Nanobody variants against a DUF5076 domain-containing protein

The target is a DUF5076 domain-containing protein from Alphaproteobacteria, possibly one domain of a longer chain. Its site combines a helical surface, where hydrophobic side chains lie beside glutamates, with a basic loop near the N-terminus. All structures and binding effects here are computed predictions, untested by experiment.

Target sequence: MSARPKIRLSRLRDIGWTHWNPIGLLEPGQNWEDISNADKYDGYLILVAGMVRNDIAEEEAIEYLMTIESEHMGLGRRSREAAEATIIAIQADDQLWNNG

Starting nanobody sequence: QVQLVETGGGLVQPGGSLRLSCTASGFSIKNFYMRWVRQAPGKGLEWLSGIRADGSMTTYADSVKGRFTISRDNAKNTLYLQMNSLQPDDTAVYFCAALDIQLLEDGPFSGLKQYWGQGTQVTVSS

Modelled complex:
């Protein structure tokens, strides 16, 4: 009987590819829908969206994304601006979750 | 009944070490992002560390980075926190929490329930 809320993947990808996209893999004018690796960030984005939904502090979610950048993607510790923008966009999207 | 139980807390002198354990019953942690949080006397909750379900990624708050190590043993349904170089400011009740985040198991977007343990006291005092 219990339904698990489901995230709307296309909305999450729009957020992540617009605000985060730490490797910068889109060509000018290209949309994530047009590329074969559109799912590249899904695991990271779903986790931090789950954090936000469960009222986990922004600091934990932001640190998670920044650790992905530095330790998983080899980008070093960068400005937190992109990670912050991503978390803020997730917080602001009241249509992100299908609240079954 | 779903439960998380922390053990391993206690009294330790400054500079000492403790290893906390958090054992789940009633569910399997293999599908959960696991986290450690503490609450010092008179303070709010402070996030310390997190680990992905498969153990592939760990994160730490700046205040504990280099001193604390999170790990998990999914076969034993147990989460660990190794705490080294403890100082009086580490005195707190330590909680584990489980967030059900799994990309692949129930479709692309499950994992939105959080379970909390009851906490274990850590006291660092000379």
């Amino acid at each position: 009987m219990s339904a698990r809320p489901k995230i709307r993947l296309s909305r999450l990808r729009d957020i992540g590819w617009t605000h985060w996209n730490p490797i910068g893999l889109l060509e000018p004018g290209q949309n994530w829908e047009d590329i074969s690796n559109a799912d590249k960030y899904d695991g990271y984005l779903i986790l931090v969206a789950g954090m936000v939904r469960n009222d986990i502090a922004e600091e934990e979610a932001i640190e998670y994304l920044m650790t992905i950048e530095s330790e998983h993607m080899g980008l070093g510790r960068r400005s937190r601006e992109a990670a912050e923008a991503t978390i803020i966009a997730i917080q602001a999207d009241d249509q992100l979750w299908n609240n079954g | 009944q779903v439960q998380l139980v922390e053990t391993g807390g206690g009294l330790v002198q400054p500079g000492g070490s403790l290893r906390l354990s958090c054992t789940a019953s009633g569910f399997s942690i293999k599908n959960f992002y696991m986290r450690w949080v503490r609450q010092a006397p008179g303070k709010g909750l402070e996030w310390l560390s997190g680990i992905r379900a498969d153990g592939s990624m760990t994160t730490y708050a700046d205040s504990v980075k280099g001193r604390f190590t999170i790990s998990r043993d999914n076969a034993k349904n147990t989460l660990y926190l190794q705490m080294n170089s403890l100082q009086p400011d580490d005195t707190a009740v330590y909680f584990c929490a489980a967030l059900d985040i799994q990309l692949l198991e129930d479709g692309p977007f499950s994992g939105l329930k959080q379970y909390w343990g009851q906490g274990t006291q850590v006291t660092v005092s000379s």

Numbering runs sequentially along each chain and follows no antibody scheme. Every edit is in the binder, and each mutant is built on and compared with the baseline, the best design so far.

The mutant p.Ser28Asn with p.Leu103Gly has lower predicted affinity than the start. Binder Ser28 in CDR1 has no stable contact, and Leu103 in CDR3 only grazes target Gly43 and Ile46. The mutant cannot be placed reliably, and such sparse contacts do not explain the loss.

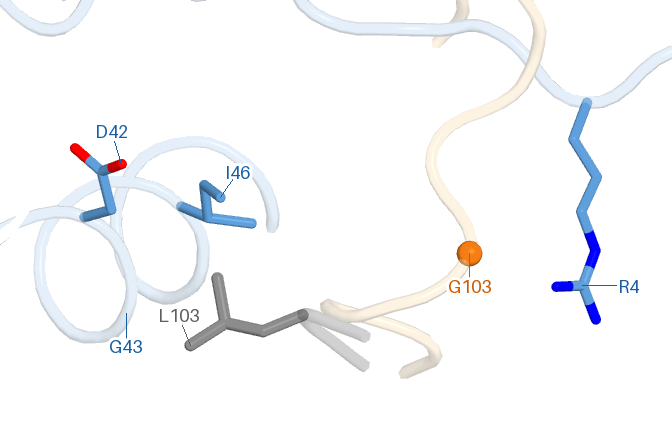
The edit p.Leu103Gly is overlaid on the baseline pose near target Gly43 and Ile46, with the old side chain gray, the new residue orange and the target blue. Only one of the repeated predictions is pictured each time, with dashes for its possible hydrogen bonds; only those that persist from model to model count as bonds in the text.

With p.Arg35Lys, the binder is predicted to grip the target far worse. Arg35 in CDR1 forms a salt bridge with target Glu60 and rests against target Ile56, whereas the mutant has no dependable pose. Lysine keeps the charge, so arginine's reach and flat, hydrogen-bonding guanidinium group probably matter.

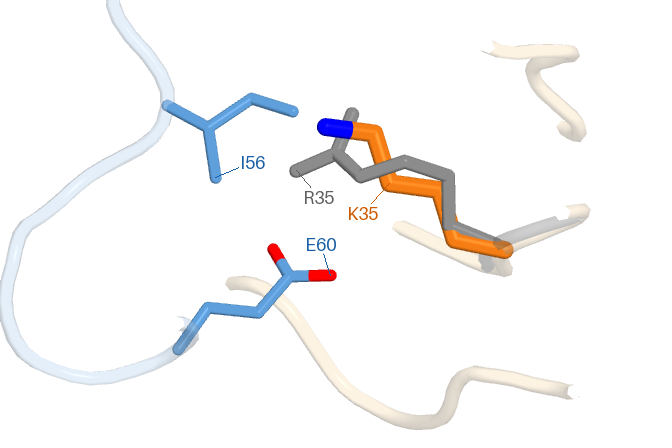
The edit p.Arg35Lys is overlaid on the baseline pose beside target Ile56 and Glu60.

Together, p.Arg35Lys, p.Leu103Ile, p.Gly111Ser and p.Leu112His make modelled binding far worse. In CDR3, Leu112 lies against target Gly50, Arg53 and Trp97, a patch that may suit polar histidine poorly. The new contacts are uncertain, however, and the lysine edit alone already produces a large loss.

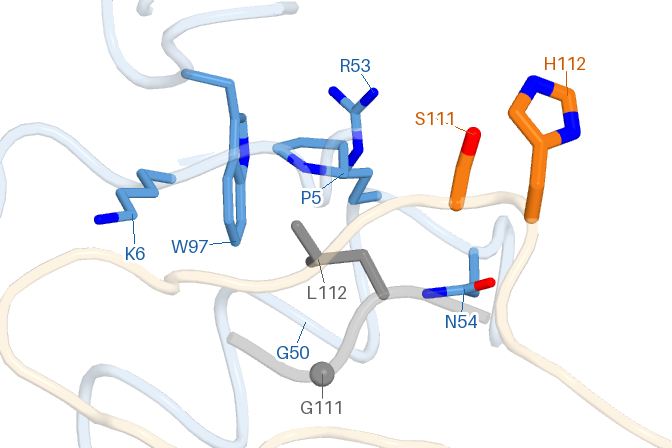
The edits p.Leu112His and p.Gly111Ser are overlaid on the baseline pose near target Gly50, Arg53 and Trp97.

The binder with p.Tyr33Arg, p.Leu103Asp, p.Asp106Tyr and p.Leu112Tyr is expected to bind far less avidly. Tyr33 in CDR1 covers target Leu47 and Met51 and hydrogen-bonds to Glu60, while binder Asp106 pairs with target Arg4. No clear pose emerges. Placing charges beside hydrophobic surface is a plausible cause, but no edit is isolated.

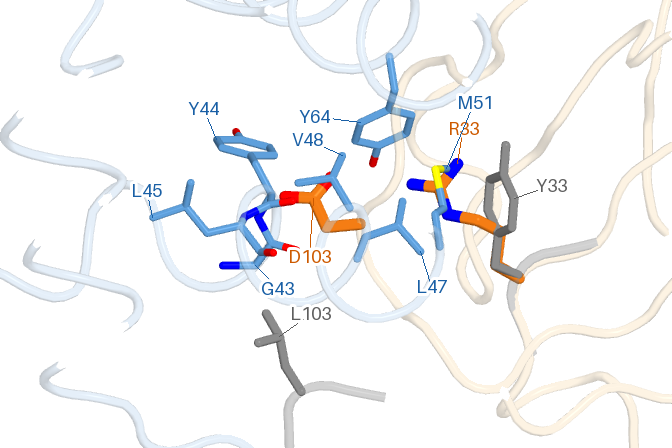
The edits p.Tyr33Arg and p.Leu103Asp are overlaid on the baseline pose near target Gly43, Leu47 and Met51.

Against the baseline, p.Asp100Pro with p.Phe109Tyr comes out far worse in prediction. In CDR3, Asp100 has no lasting contact, while Phe109 nestles among target Lys6, Ile7, Leu9 and Ile46. The mutant's placement is unresolved. Proline may distort the loop, or the added hydroxyl may fit poorly in these largely nonpolar surroundings.

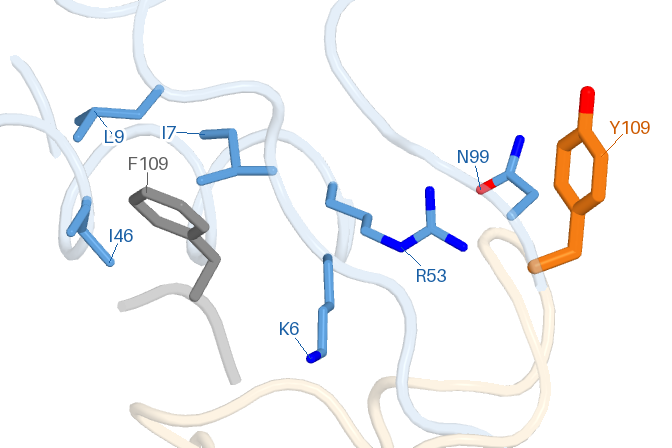
The edit p.Phe109Tyr is overlaid on the baseline pose among target Lys6, Ile7, Leu9 and Ile46.

The computed effect of p.Met57Ile is favorable, and this mutant replaces the start as baseline. In CDR2, methionine touches target Tyr64, Thr67 and Ile68, and isoleucine keeps Tyr64 and Ile68. Binder Arg52 loses its packing against target Tyr64, while binder Asp62 no longer sits near the like-charged target Glu63. A stiffer hydrophobic side chain and less repulsion may both help.

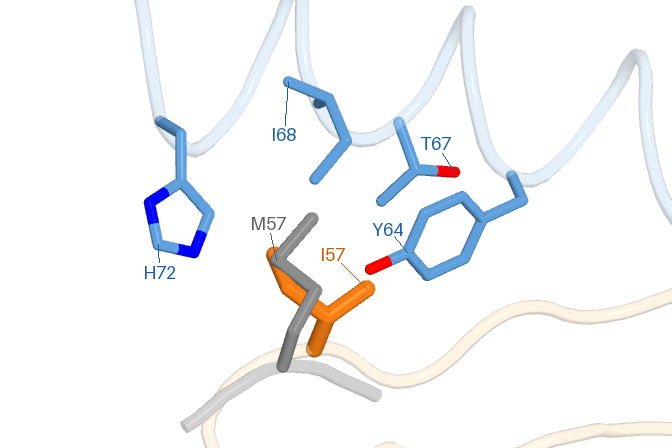
The edit p.Met57Ile appears with target Tyr64, Thr67, Ile68 and His72.

For p.Thr59Lys with p.Phe109Asp, predicted affinity is sharply down. In this baseline, Thr59 of CDR2 meets target Glu63, Tyr64 and Thr67, and binder Phe109 contacts target Ile46 and the backbone of Ile7. The mutant finds no convincing pose. Lysine may crowd the helix, and aspartate is unlikely to replace aromatic packing.

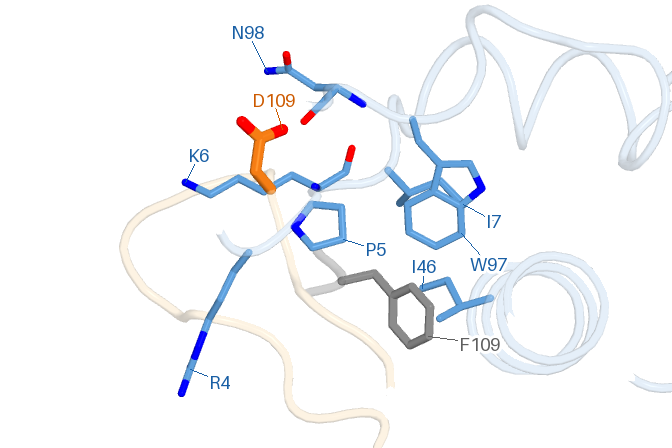
The edit p.Phe109Asp is overlaid on the baseline pose near target Ile7, Ile46 and Trp97.

With p.Ser56Gly, p.Ile101Thr, p.Asp106Asn and p.Lys113Pro, the modelled grip is far weaker. Binder Ile101 in CDR3 leans on target Leu47, binder Lys113 brushes target Asn54, and the other two positions have no consistent contact in this baseline. Lost hydrophobic surface or a proline-constrained loop could be responsible, though the new pose is too uncertain to tell.

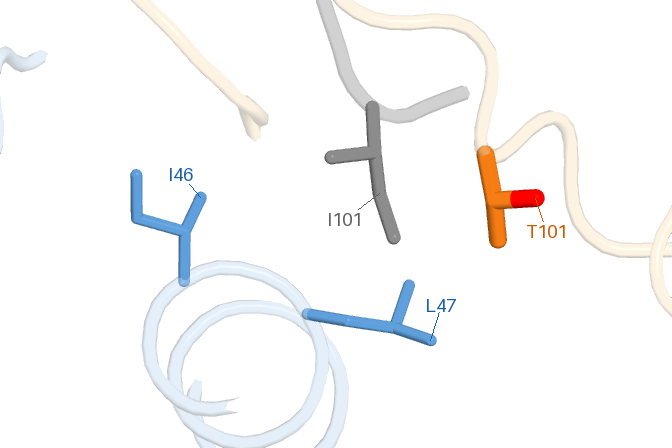
The edit p.Ile101Thr appears beside target Ile46 and Leu47.

The pair p.Arg35Tyr and p.Leu112Val makes predicted binding much poorer. Tyrosine cannot reproduce the salt bridge to target Glu60, and valine may be too short to reach target Gly50 and Trp97 as leucine does. Without a trustworthy pose, both explanations remain inferences.

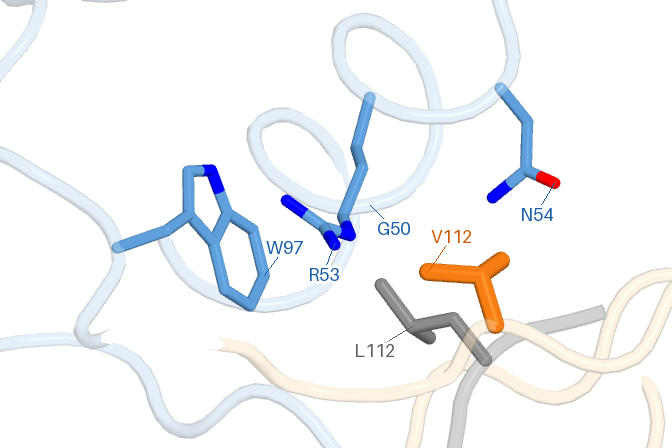
The edit p.Leu112Val is overlaid on the baseline pose near target Gly50, Arg53, Asn54 and Trp97.

The binder with p.Asp106Trp is expected to bind about as avidly as the baseline, which stays unchanged. Neither side chain at this CDR3 position holds a contact with the target, which probably explains why so drastic a chemical change is tolerated.

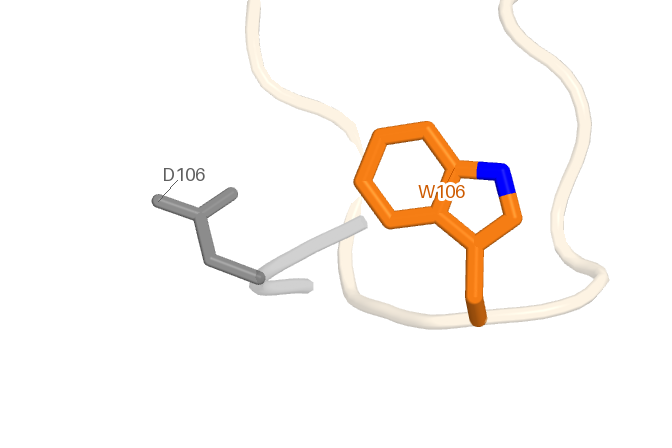
The edit p.Asp106Trp is shown with the old binder overlaid on the new pose and no target residue close enough to draw.

Compared with the baseline, the mutant p.Ser56Gly, p.Thr58Ser, p.Leu99Phe and p.Leu104Gly is computed to be roughly equivalent, and it is not kept. Leu99 in CDR3 touches target Met51 and Asn54, and phenylalanine extends this to Leu47, Gly50 and Ile56. Binder Arg52 gains packing and a hydrogen bond with target Tyr64, but binder Asp62 again approaches target Glu63. That repulsion, or flexibility from the glycines, may offset the added contacts.

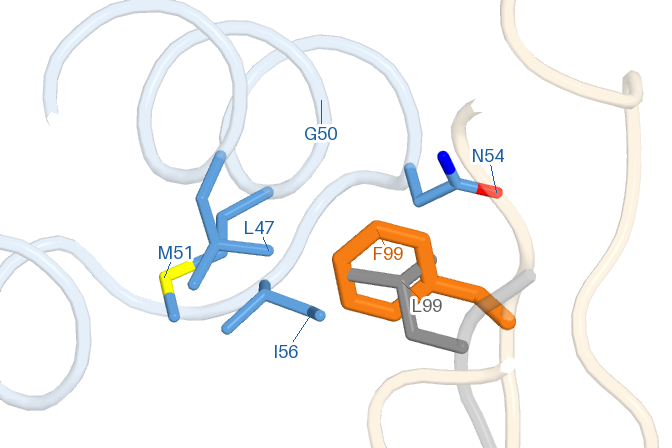
The edit p.Leu99Phe appears among target Leu47, Gly50, Met51, Asn54 and Ile56.

The predicted effect of p.Leu99Ile is unfavorable. The side chain keeps target Met51 but trades Asn54 for Ile56. Since the phenylalanine-containing mutant is tolerated, the difficulty may be branching close to the backbone more than size.

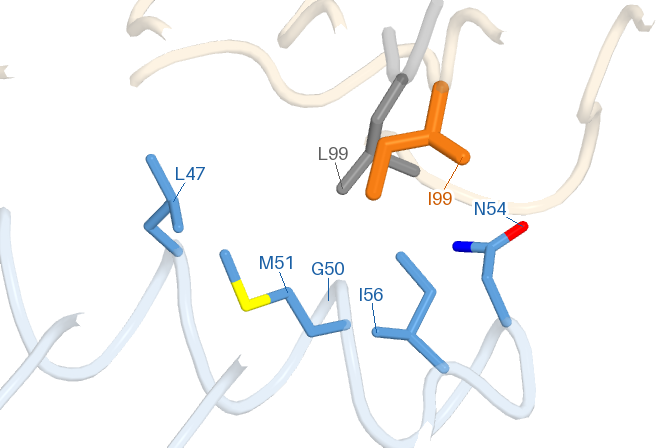
The edit p.Leu99Ile appears near target Met51, Asn54 and Ile56.

For p.Tyr33Arg, p.Ile101Leu, p.Asp106Asn and p.Ser110Pro, computed affinity falls steeply. Binder Tyr33 and Ile101 both cover target Leu47, while binder Ser110 skims the target's N-terminal loop. The mutant has no reliable placement. Both mutants carrying Arg33 fare badly, which casts suspicion on it, although each has other edits.

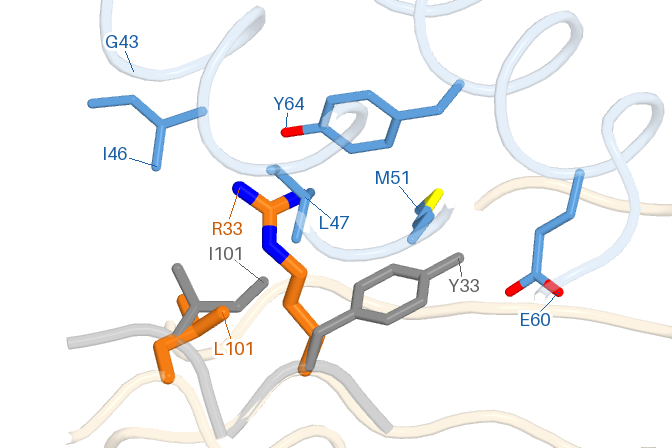
The edits p.Tyr33Arg and p.Ile101Leu are overlaid on the baseline pose near target Leu47, Met51, Glu60 and Tyr64.

With p.Arg52Thr and p.Asp106Glu, the binder is predicted to grip far better, and it becomes the baseline. In CDR2, Arg52 lightly touches target Tyr44 and Tyr64, and threonine lightly touches Leu47 and Tyr64. Binder position 106 stays without a stable partner. Binder Arg35 gains packing against target Glu60, while binder Ile101 loses it against target Leu47. These small shifts do not explain so large a gain. Removing a bulky charge from a nonpolar patch may help, but neither edit is tested alone.

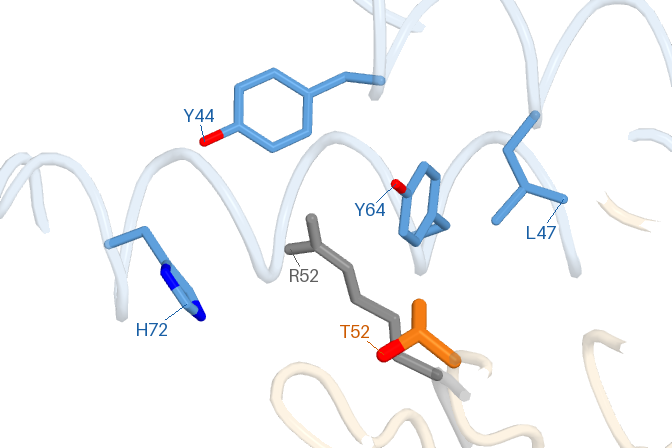
The edit p.Arg52Thr appears with target Tyr44, Leu47, Tyr64 and His72.

The CDR3 edits p.Glu106Asp, p.Gly107Tyr, p.Pro108Tyr and p.Lys113His make modelled binding better, and all are carried forward. Where glycine has no regular contact, Tyr107 lies against target Leu9 and forms a backbone hydrogen bond with target Ile7. Binder Tyr108 replaces proline's glancing contact at target Ser2 with packing along Arg4 and Lys6. The restored Asp106 grazes target Lys6, and binder position 113 loses a backbone hydrogen bond to target Asn54. Binder Phe109 also gains a backbone bond to target Pro5, and binder Ile101 regains target Leu47. Closer pairing with the N-terminal loop probably accounts for the group's benefit.

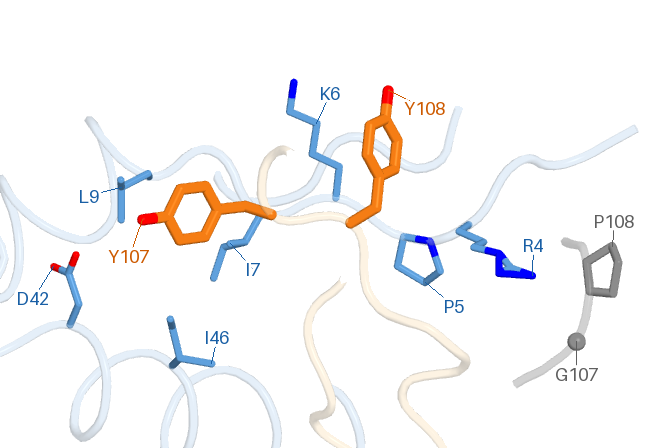
The edits p.Gly107Tyr and p.Pro108Tyr appear near target Arg4, Lys6, Ile7 and Leu9, with the old binder overlaid on the new pose.

The binder with p.Tyr33Ile is expected to bind less avidly than this baseline. Isoleucine retains target Leu47 but loses tyrosine's packing against Met51 and Glu60 and its hydrogen bond to Glu60. Hydrophobicity alone seems insufficient here, where the ring and hydroxyl span nonpolar and acidic surface.

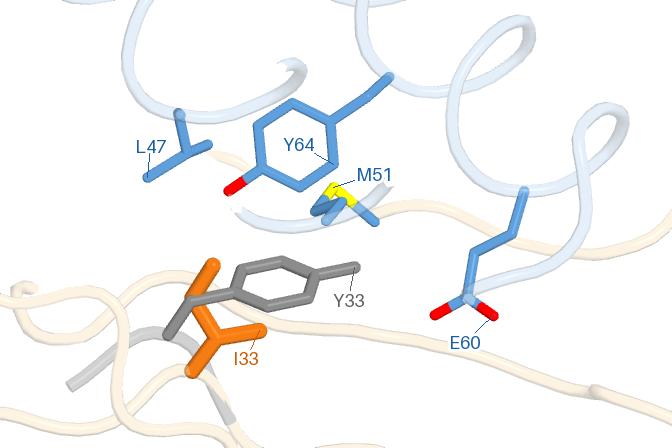
The edit p.Tyr33Ile appears with target Leu47, Met51, Glu60 and Tyr64.

Set against the baseline, p.Asp106Asn, p.Tyr108Asp, p.Ser110Glu and p.His113Pro give far worse predicted binding. Binder Asp108 keeps target Lys6 but loses Arg4, which binder Glu110 now touches. Neither acid forms a salt bridge, and the faint contacts at binder positions 106 and 113 vanish. Binder Leu104 also loses target Arg4, and binder Leu112 loses target Pro5 and Arg53. Opposite charge apparently fails to make up for lost packing, though the proline may contribute too.

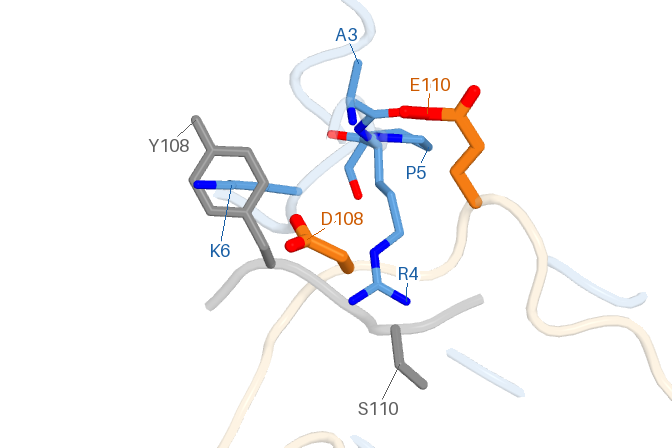
The edits p.Tyr108Asp and p.Ser110Glu appear beside target Ala3, Arg4, Pro5 and Lys6.

The best design overall carries p.Arg52Thr, p.Met57Ile, p.Gly107Tyr, p.Pro108Tyr and p.Lys113His, with position 106 back at aspartate. Its interface is modelled with confidence, and it is predicted to bind far better than the start.

Final sequence: QVQLVETGGGLVQPGGSLRLSCTASGFSIKNFYMRWVRQAPGKGLEWLSGITADGSITTYADSVKGRFTISRDNAKNTLYLQMNSLQPDDTAVYFCAALDIQLLEDYYFSGLHQYWGQGTQVTVSS

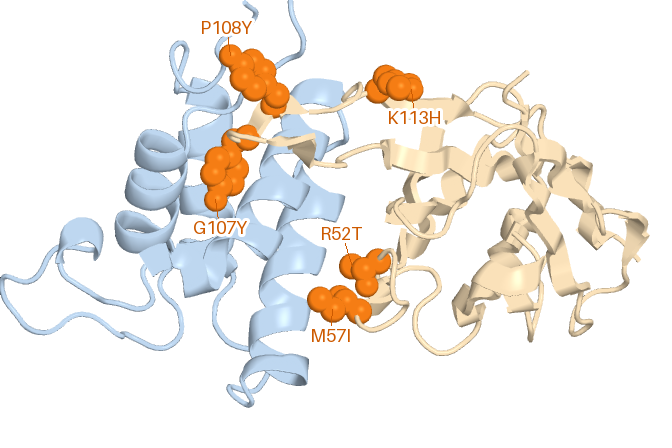
The whole final complex shows the target in pale blue and the binder in pale orange, with side chains that differ from the start as orange spheres.

On the target's helices, the predictions favor polar anchors surrounded by hydrophobic packing. Binder Arg35, Tyr33 and framework Trp47 converge on target Glu60, and framework Lys65 pairs with target Glu63. Compact side chains at binder Thr52, Ile57 and Thr59 surround target Tyr64, while binder Leu99, Ile101 and Leu103 cover target Met51, Leu47 and Ile46, respectively.

Along the target's N-terminal loop, the predictions favor an aromatic CDR3 stretch, Tyr107, Tyr108 and Phe109, that combines packing with backbone hydrogen bonds, with binder Leu112 nearby against target Trp97. Binder position 106 appears permissive. Single edits argue against lysine at binder position 35 and isoleucine at 33 or 99. Combined edits argue, less certainly, against charges in place of the contacting aromatics, replacements for Leu112 and new prolines in CDR3.